# An antibody Fv against the Trp-containing face of MsrB

The surface covered by this antibody Fv lay mostly on loops of its target, the peptide methionine sulfoxide reductase MsrB, with neighbouring strands and short stretches of helix completing the site. Every structure and binding effect here was predicted by computer, and none was measured.

Target sequence: MDHVTLSEAEWRARLSPAQYHVLREAGTEPAFAGHYYHNKADGIYRCAGCGNVLFDSADKYDSGSGWPSFTRPTAPDRVTEHRDSSHGMTRTEARCARCDGHLGHVFPDGPPPAGLRYCINSLSLDFHSRDESE

Starting design: VH: QVQLVQSGAEVKKPGSSVKVSCKASGYDFDGNPISWVRQAPGQGLEYLGIINPYDDGTNYNEKFKGRVTITADKSTSTAYMELSSLRSEDTAVYYCARYGVAEDTAGDVDYVWGQGTMVTVSS VL: DVVMTQSPLSLPVTLGQPASISCRSSQSLLSIMGIESLYWFQQRPGQSPRRLIYEASNRFSGVPDRFSGSGSGTDFTLKISRVEAEDVGVYYCMQSVKLPFTFGQGTKLEIK

Co-folded model of the target and the binder:
């Protein structure tokens, strides 16, 4: 997978301030405020920064958490995982494998069989409906 | 700048319904939830529910589920709250509020209130 | 529902003196995503509520720096370093960790 490397000035020009805060500064959107929290449309979620394919709607589920939640990425190489000790917690950060943008976190409280929950900021995602693609 | 302008005051009889409008401007209406909150005279704030105009997803306070309906019209950037089977206890000022991320800031949260709509329920 | 409890409910303050308002929640407001889902609003007499503090400690744009928020978990505080005449009104905390969002009872600040 080819990487996308831009200067922070180039990222600021490409992204809205809110997207930049999430993707480049590891910010978190408010609970229940995200554009895609309730989204049930059929399609693909791409990285809002670089367009990398990240999640499929088929893997999205209602966690009740206040953030979009997925059981897995579309492929294992789309998301990288990093230890995060911020906020007095030990968590697994999820980043876009292509541009290193912050997406959210991975928790072990997901539904079977995988048991994983990818808890993702809507601001890190760009949804493409399968109907529009076809 | 974000602005929420609500419909005017209403006087209603018990048992009827009221529909309050909330016209939004200054931000992306589709991408941001609208909450509804009421305040009876001399009382505190009470949450009614929330709608995300992107997909019309709603969540209601169970106290009002079955009597409250929240909708959104993307073409006019307007949210609505309808309360049915009105009682005198429903006399209150009804507020809409935008809850989301400020689009022109570095990811700041935003929470902007409408001016309020007085609904009086009396026989 | 998450229960929010404010104290005091009435707060008479001498002009120019500090004020402090407590808000407690029945469960932690620290979301697993790392944000404290606690807000403060000010409602001046005859007006709609206005935003004051988001995520426990951050002032909204245009809010004077004499207002500060602190706390975490279940215990939160709003402080006004020097009360001015325009600060008269009712102050509410709100949680957004869980739907429905819920408010404290309100604290009425008055100049004595």
């Amino acid at each position: 997978m080819d990487h996308v490397t831009l200067s922070e000035a180039e990222w600021r020009a490409r992204l809205s301030p809110a997207q930049y805060h999430v993707l480049r500064e590891a910010g978190t959107e408010p609970a229940f405020a995200g554009h895609y929290y309730h989204n049930k449309a059929d399609g693909i979620y791409r990285c809002a920064g670089c367009g990398n394919v990240l999640f499929d709607s088929a893997d999205k589920y209602d966690s009740g958490s206040g953030w979009p939640s997925f059981t897995r990425p579309t492929a294992p190489d789309r998301v990288t995982e990093h230890r995060d000790s911020s906020h007095g917690m030990t968590r697994t950060e999820a980043r876009c494998a292509r541009c290193d943008g912050h997406l959210g976190h991975v928790f072990p409280d997901g539904p079977p069989p995988a048991g994983l929950r990818y808890c993702i900021n809507s601001l890190s995602l760009d949804f493409h409906s399968r109907d529009e693609s076809e | 700048q974000v602005q929420l302008v609500q419909s005017g005051a209403e006087v209603k009889k018990p048992g009827s319904s009221v529909k309050v409008s909330c016209k939004a401007s200054g931000y992306d209406f589709d991408g941001n939830p609208i909450s509804w909150v009421r305040q009876a005279p001399g009382q505190g704030l009470e949450y009614l529910g929330i709608i995300n105009p992107y997909d019309d997803g709603t969540n209601y306070n169970e106290k009002f589920k079955g009597r409250v309906t929240i909708t959104a019209d993307k073409s006019t950037s307007t949210a609505y709250m309808e309360l049915s089977s009105l009682r005198s206890e429903d006399t209150a000022v009804y507020y809409c509020a935008r809850y989301g991320v400020a689009e022109d800031t570095a990811g700041d949260v935003d929470y902007v209130w409408g001016q309020g709509t007085m609904v009086t329920v009396s026989s | 529902d998450v229960v929010m409890t404010q104290s005091p409910l009435s707060l008479p303050v001498t002009l120019g003196q500090p004020a402090s308002i407590s808000c407690r929640s029945s469960q932690s407001l620290l979301s697993i995503m790392g944000i404290e889902s606690l807000y403060w609003f000010q409602q001046r007499p005859g007006q709609s509520p206005r935003r004051l503090i988001y995520e426990a400690s951050n002032r909204f744009s245009g809010v004077p720096d004499r207002f500060s928020g602190s706390g975490s978990g279940t215990d939160f505080t709003l402080k006004i370093s020097r009360v001015e005449a325009e600060d008269v009104g009712v102050y509410y905390c709100m949680q957004s960790v869980k739907l429905p969002f819920t408010f404290g009872q309100g604290t009425k600040l008055e100049i004595k």

Numbering is sequential along each chain and follows no antibody scheme. Binder residues are marked VH or VL.

In the starting model, the target loop from Pro30 to Asn39 was held by all three VH CDRs and by CDR-L3. CDR-L1 covered an adjoining patch, where VL Met33 lay against target Thr28, Trp67, Phe107 and Cys119. Each step edited the parent sequence, meaning the best design up to that point.

## CDR-L1 and the surface around target Pro30

Step 1 modeled VL Ile35 to Tyr, which appeared to impair binding. The isoleucine had rested against target Thr28 and Trp67. Tyrosine kept both contacts and added a hydrogen bond to the backbone of target Ala31, while VL Ile32 gained contact with target Trp67. These gains did not explain the poorer result, and the edit was dropped.

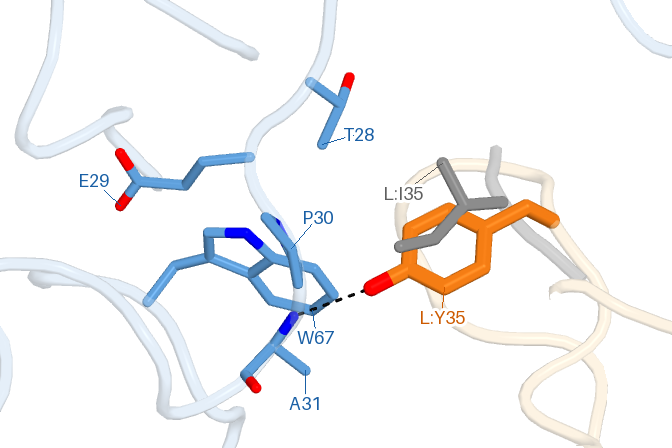
VL Ile35 to Tyr near target Thr28, Ala31 and Trp67, with the old side chain in gray, the new one in orange and target residues in blue. Dashes in these pictures mark polar contacts in a single prediction; the text counts only contacts that most of the models share.

In step 2, the predicted consequence of VH Gly107 to Asn was greatly weakened binding. This CDR-H3 glycine had only grazed target Pro17, Ala18 and His21, and the variant could not be placed reliably on the target. A side chain may have crowded that helix, or the loop may have needed the backbone freedom of glycine. The parent sequence stood.

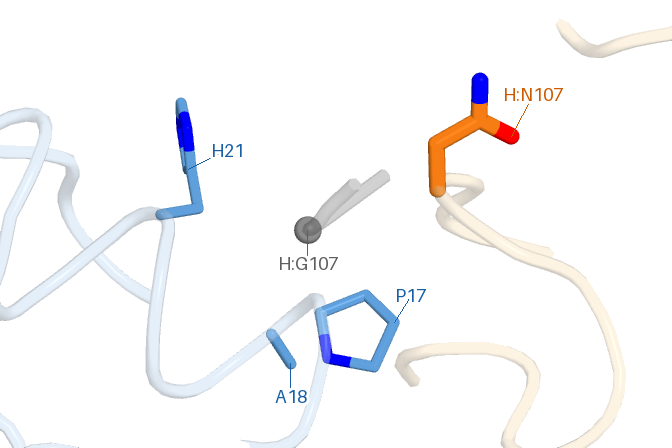
VH Gly107 to Asn, laid onto the parent's pose beside target Pro17, Ala18 and His21.

The step 3 variant, VH Pro33 to Arg with VH Glu103 to Met, was predicted to perform worse than the parent sequence. In CDR-H1, the proline had sat against target Ala33. Arginine kept that contact, reached target Phe32, and formed hydrogen bonds to the Phe32 backbone and to target His38. In CDR-H3, methionine remained at the margin near target Pro17, much like the glutamate. However, VH Tyr99 lost its contact with target Pro30, which may have outweighed the new bonds. Neither edit was isolated or kept.

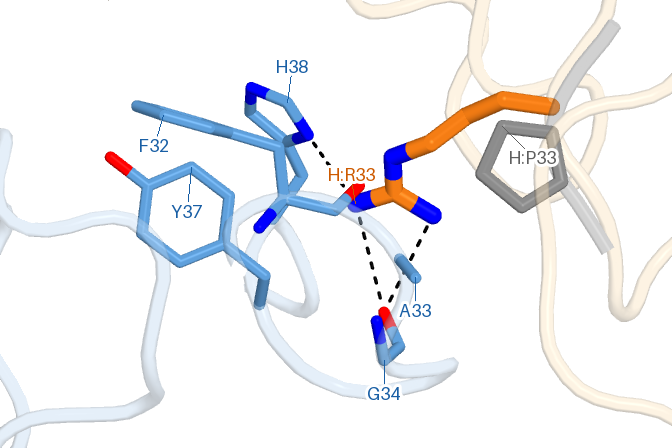
VH Pro33 to Arg with target Phe32, Ala33 and His38.

In step 4, VH Pro33 to Ile with VH Gly107 to Leu appeared detrimental to predicted binding. Isoleucine met target Phe32 in place of Ala33, and leucine found no lasting partner where glycine had skirted the helix. VH Tyr99 again lost target Pro30. Both variants lacking VH Pro33 shared that loss, suggesting that the compact proline helped seat the tyrosine, although each carried a second edit. The pair was discarded.

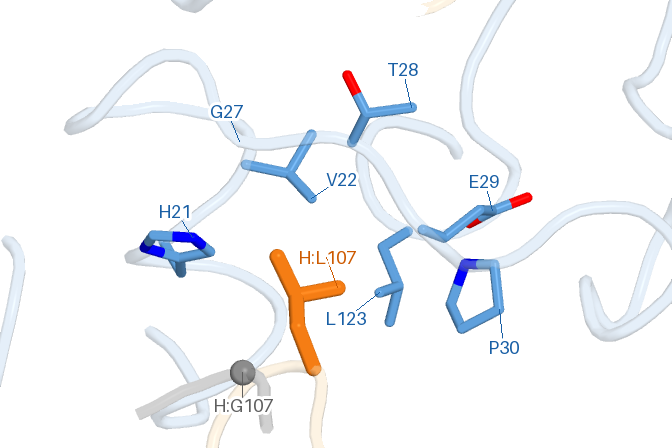
VH Gly107 to Leu with target His21, Thr28, Pro30 and Leu123.

As far as modeled binding went, step 5, VH Tyr99 to Asp with VL Val97 to Gly, was severely detrimental. The CDR-H3 tyrosine had covered target Pro30 and Ala33 and hydrogen-bonded to the backbone of target Ala31, whereas the CDR-L3 valine had only brushed target Phe32. No dependable pose emerged. A short, charged aspartate was probably a poor substitute for a ring on this nonpolar surface, though glycine could also have loosened CDR-L3. Neither edit was retained.

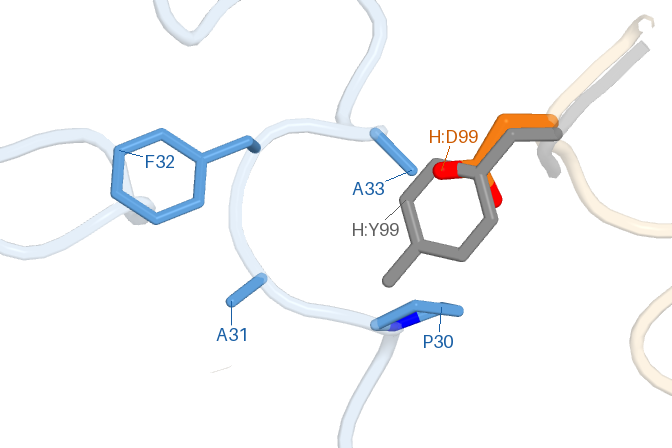
VH Tyr99 to Asp with target Pro30, Ala31, Phe32 and Ala33.

Step 6 modeled VL Ile32 to Val, which appeared to enhance binding. Like isoleucine, valine lay against target Phe107 and used its backbone to hydrogen-bond to target Arg91, so the contacts did not explain the gain. Valine keeps the branched, nonpolar shape with one carbon fewer and may have fitted more easily. This variant became the parent sequence.

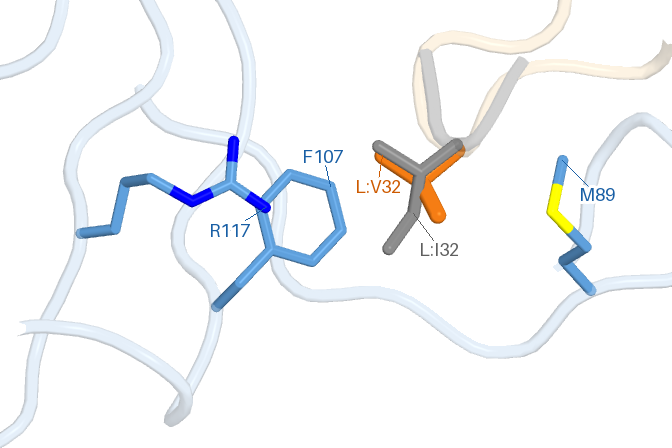
VL Ile32 to Val with target Met89, Phe107 and Arg117.

## The edges of the site, at target His35 and Phe107

In step 7, the computed consequence of VH Gly31 to Asp was essentially preserved binding. Both residues made only glancing contact with target Ala33 and His35, so this CDR-H1 position seemed to have room for a carboxylate without benefiting from it. The parent sequence kept glycine.

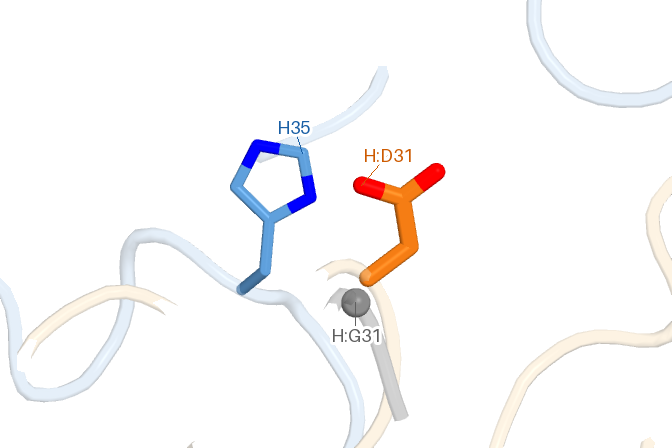
VH Gly31 to Asp beside target His35.

The step 8 variant, VH Asn52 to Arg, was predicted to perform far worse than the parent sequence. The CDR-H2 asparagine had hydrogen-bonded to the backbone of target Gly34. The variant adopted a different pose, with arginine bonding to the backbone of target Arg12, Ala13 and Leu15 and lying along target Arg14 to Ser16. The long, charged side chain probably could not fit where the short amide had approached the target backbone. Asparagine stayed.

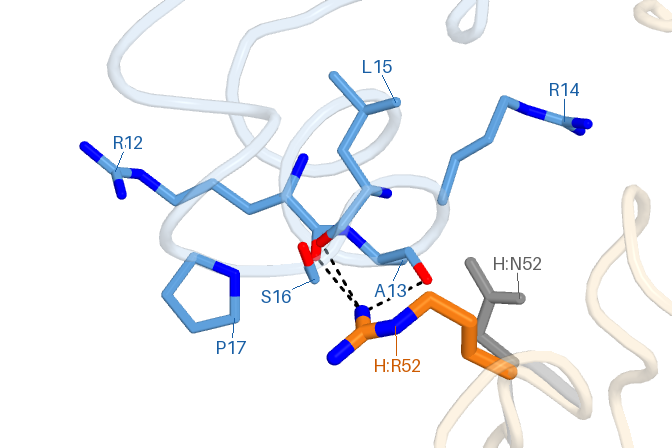
VH Asn52 to Arg with target Arg12 through Pro17, the old binder laid onto the new pose.

In step 9, VH Glu103 to Asn with VL Val32 to Tyr appeared highly detrimental to predicted binding. In the parent sequence, the glutamate now hydrogen-bonded to target Ser16, and the valine held its contacts with target Arg91 and Phe107. The variant gave no trustworthy pose. Since valine had outperformed isoleucine, a bulky tyrosine plausibly overfilled that space, but loss of the glutamate's bond could also have mattered. Both edits were dropped.

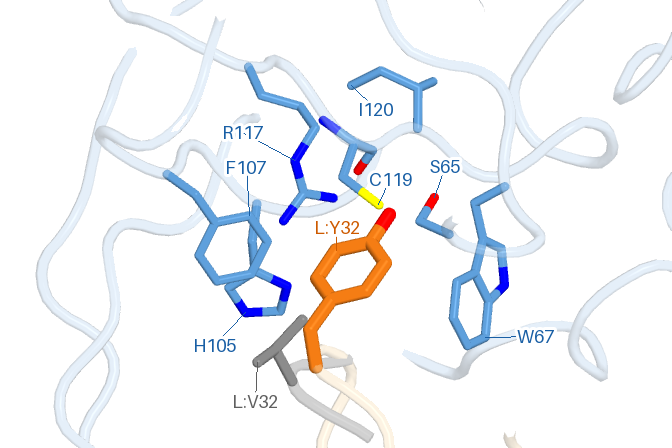
VL Val32 to Tyr, laid onto the parent's pose among target Trp67, His105, Phe107, Arg117 and Cys119.

For modeled binding, step 10, VH Gly31 to His with VL Lys98 to His, was detrimental. The VH histidine settled against target His35, which glycine had scarcely reached. In CDR-L3, histidine was as marginal to target Phe32 as lysine had been. The contacts did not account for the decline or assign it to either edit, and the parent sequence stood.

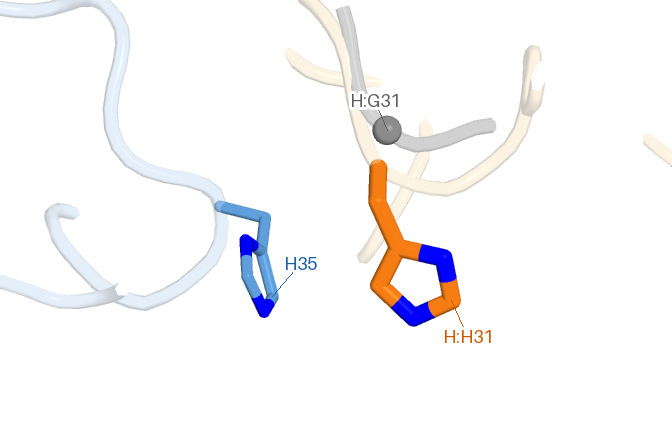
VH Gly31 to His beside target His35.

Step 11 modeled VH Gly31 to Ser with VH Asp55 to Ser, and the pair appeared to enhance binding. VH Ser31 remained at the fringe of target Ala33 and His35. In CDR-H2, the aspartate had leaned on target His38 and bonded to the backbone of target Asn39. Serine kept the His38 contact and bonded to that residue's backbone instead. Target His38 also gained a contact from VH Asn52 and a hydrogen bond from VH Asn59. A smaller, neutral side chain may have let CDR-H2 close around the histidine, although neither edit was tested alone. Both entered the parent sequence.

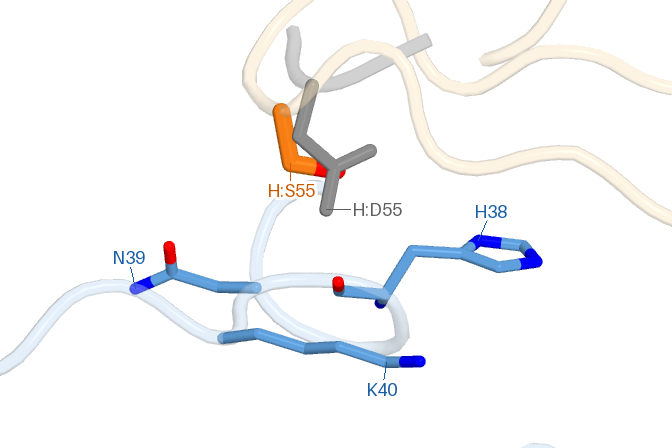
VH Asp55 to Ser with target His38, Asn39 and Lys40.

## The target loop from Thr28 to His35, and nearby Trp67

In step 12, the predicted consequence of VH Ser31 to Asp with VH Asp108 to Glu was much weaker binding. VH Asp31 skimmed target His35 but no longer Ala33, and neither acid at VH position 108 held a steady contact. The larger losses lay elsewhere: VH Asn52 and Asn59 released target His38, and VH Tyr99 lost its bond to target Ala31. Because VH Asp31 had been tolerated in step 7, the glutamate may have disturbed CDR-H3, but the different parent left that uncertain. Neither edit was kept.

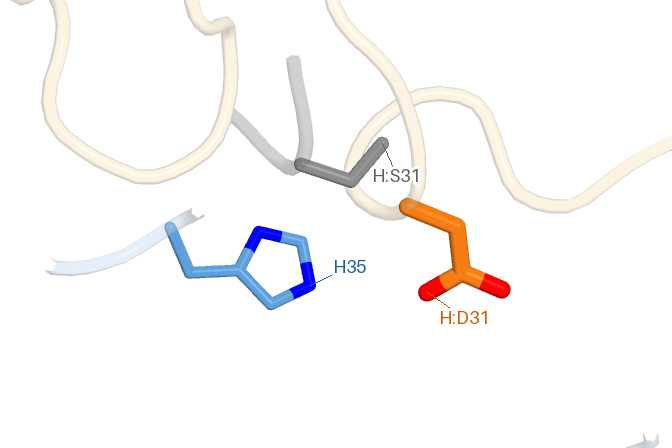
VH Ser31 to Asp beside target His35.

The step 13 variant, VH Tyr99 to Phe with VL Leu99 to Val, was predicted to perform far worse than the parent sequence. Its placement on the target was unresolved. Phenylalanine lacks the hydroxyl that probably made the bond to target Ala31, and valine has less reach than the leucine that had met target Phe32. Either conservative edit could have loosened the hold on this loop, and both were discarded.

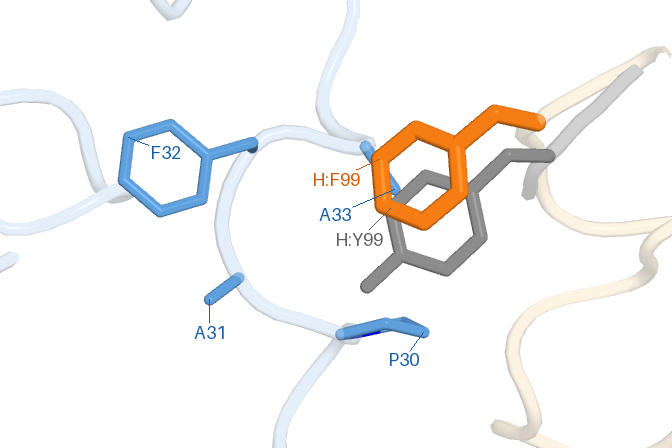
VH Tyr99 to Phe, laid onto the parent's pose beside target Pro30 through Ala33.

In step 14, VL Met33 to Ser with VL Ile35 to His appeared severely detrimental to computed binding. The methionine had nestled among target Thr28, Trp67, Phe107 and Cys119, with its backbone bonded to target Arg91, and the isoleucine had touched target Thr28. No reliable complex emerged. Small, polar serine probably left this largely nonpolar pocket unfilled, though histidine may have shared the blame. The parent sequence was unchanged.

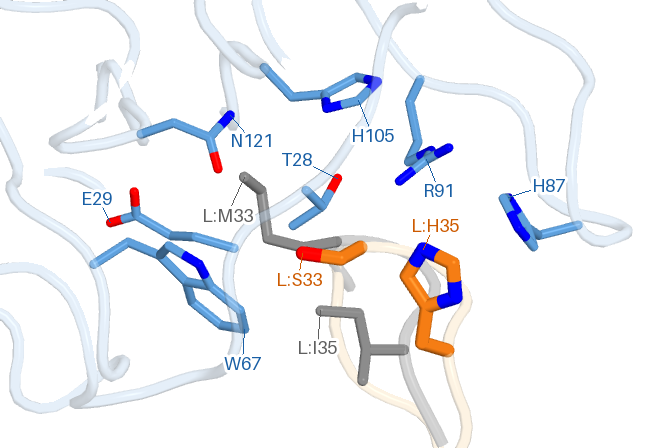
VL Met33 to Ser and VL Ile35 to His, laid onto the parent's pose near target Thr28, Trp67, His87 and Arg91.

## The whole interface

The best design came from step 11: VH: QVQLVQSGAEVKKPGSSVKVSCKASGYDFDSNPISWVRQAPGQGLEYLGIINPYSDGTNYNEKFKGRVTITADKSTSTAYMELSSLRSEDTAVYYCARYGVAEDTAGDVDYVWGQGTMVTVSS VL: DVVMTQSPLSLPVTLGQPASISCRSSQSLLSVMGIESLYWFQQRPGQSPRRLIYEASNRFSGVPDRFSGSGSGTDFTLKISRVEAEDVGVYYCMQSVKLPFTFGQGTKLEIK

It carried VL Ile32 to Val, VH Gly31 to Ser and VH Asp55 to Ser. It was predicted to bind better than the starting design, and its interface was modeled with moderate confidence.

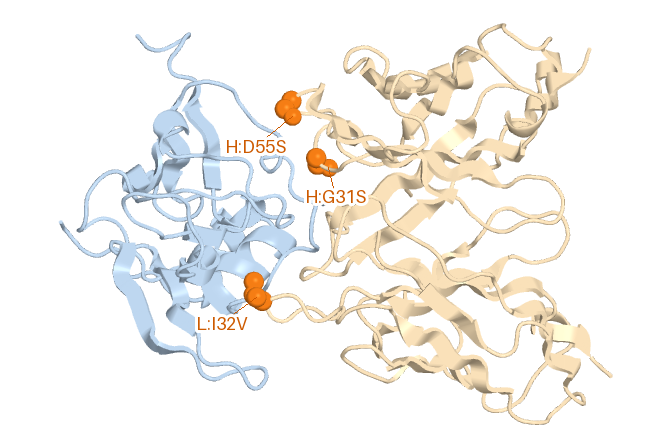
The final complex, with the target in pale blue, the binder in pale orange and side chains that differ from the start as orange spheres.

Around target Trp67 and Phe107, the predictions favored nonpolar, nonaromatic side chains: a compact VL Val32, a long VL Met33 and a branched VL Ile35. Along target Pro30 to Ala33, they favored the ring and hydrogen bond of VH Tyr99, flanked by VH Pro33, Val101 and Val109, with VL Leu99 and Phe101 against target Phe32. Near target His38, they favored short, neutral, polar residues at VH positions 52, 55 and 59, alongside the aromatic VH Tyr54.

The predictions argued against arginine at VH 52, tyrosine at VL 35 and replacing VH Gly107. Paired edits also cautioned against bulk at VL 32 and against replacing VH Pro33, VH Tyr99 or VL Met33. Extra contacts alone did not ensure better predicted binding, and the favored designs made small changes that left the main anchors in place.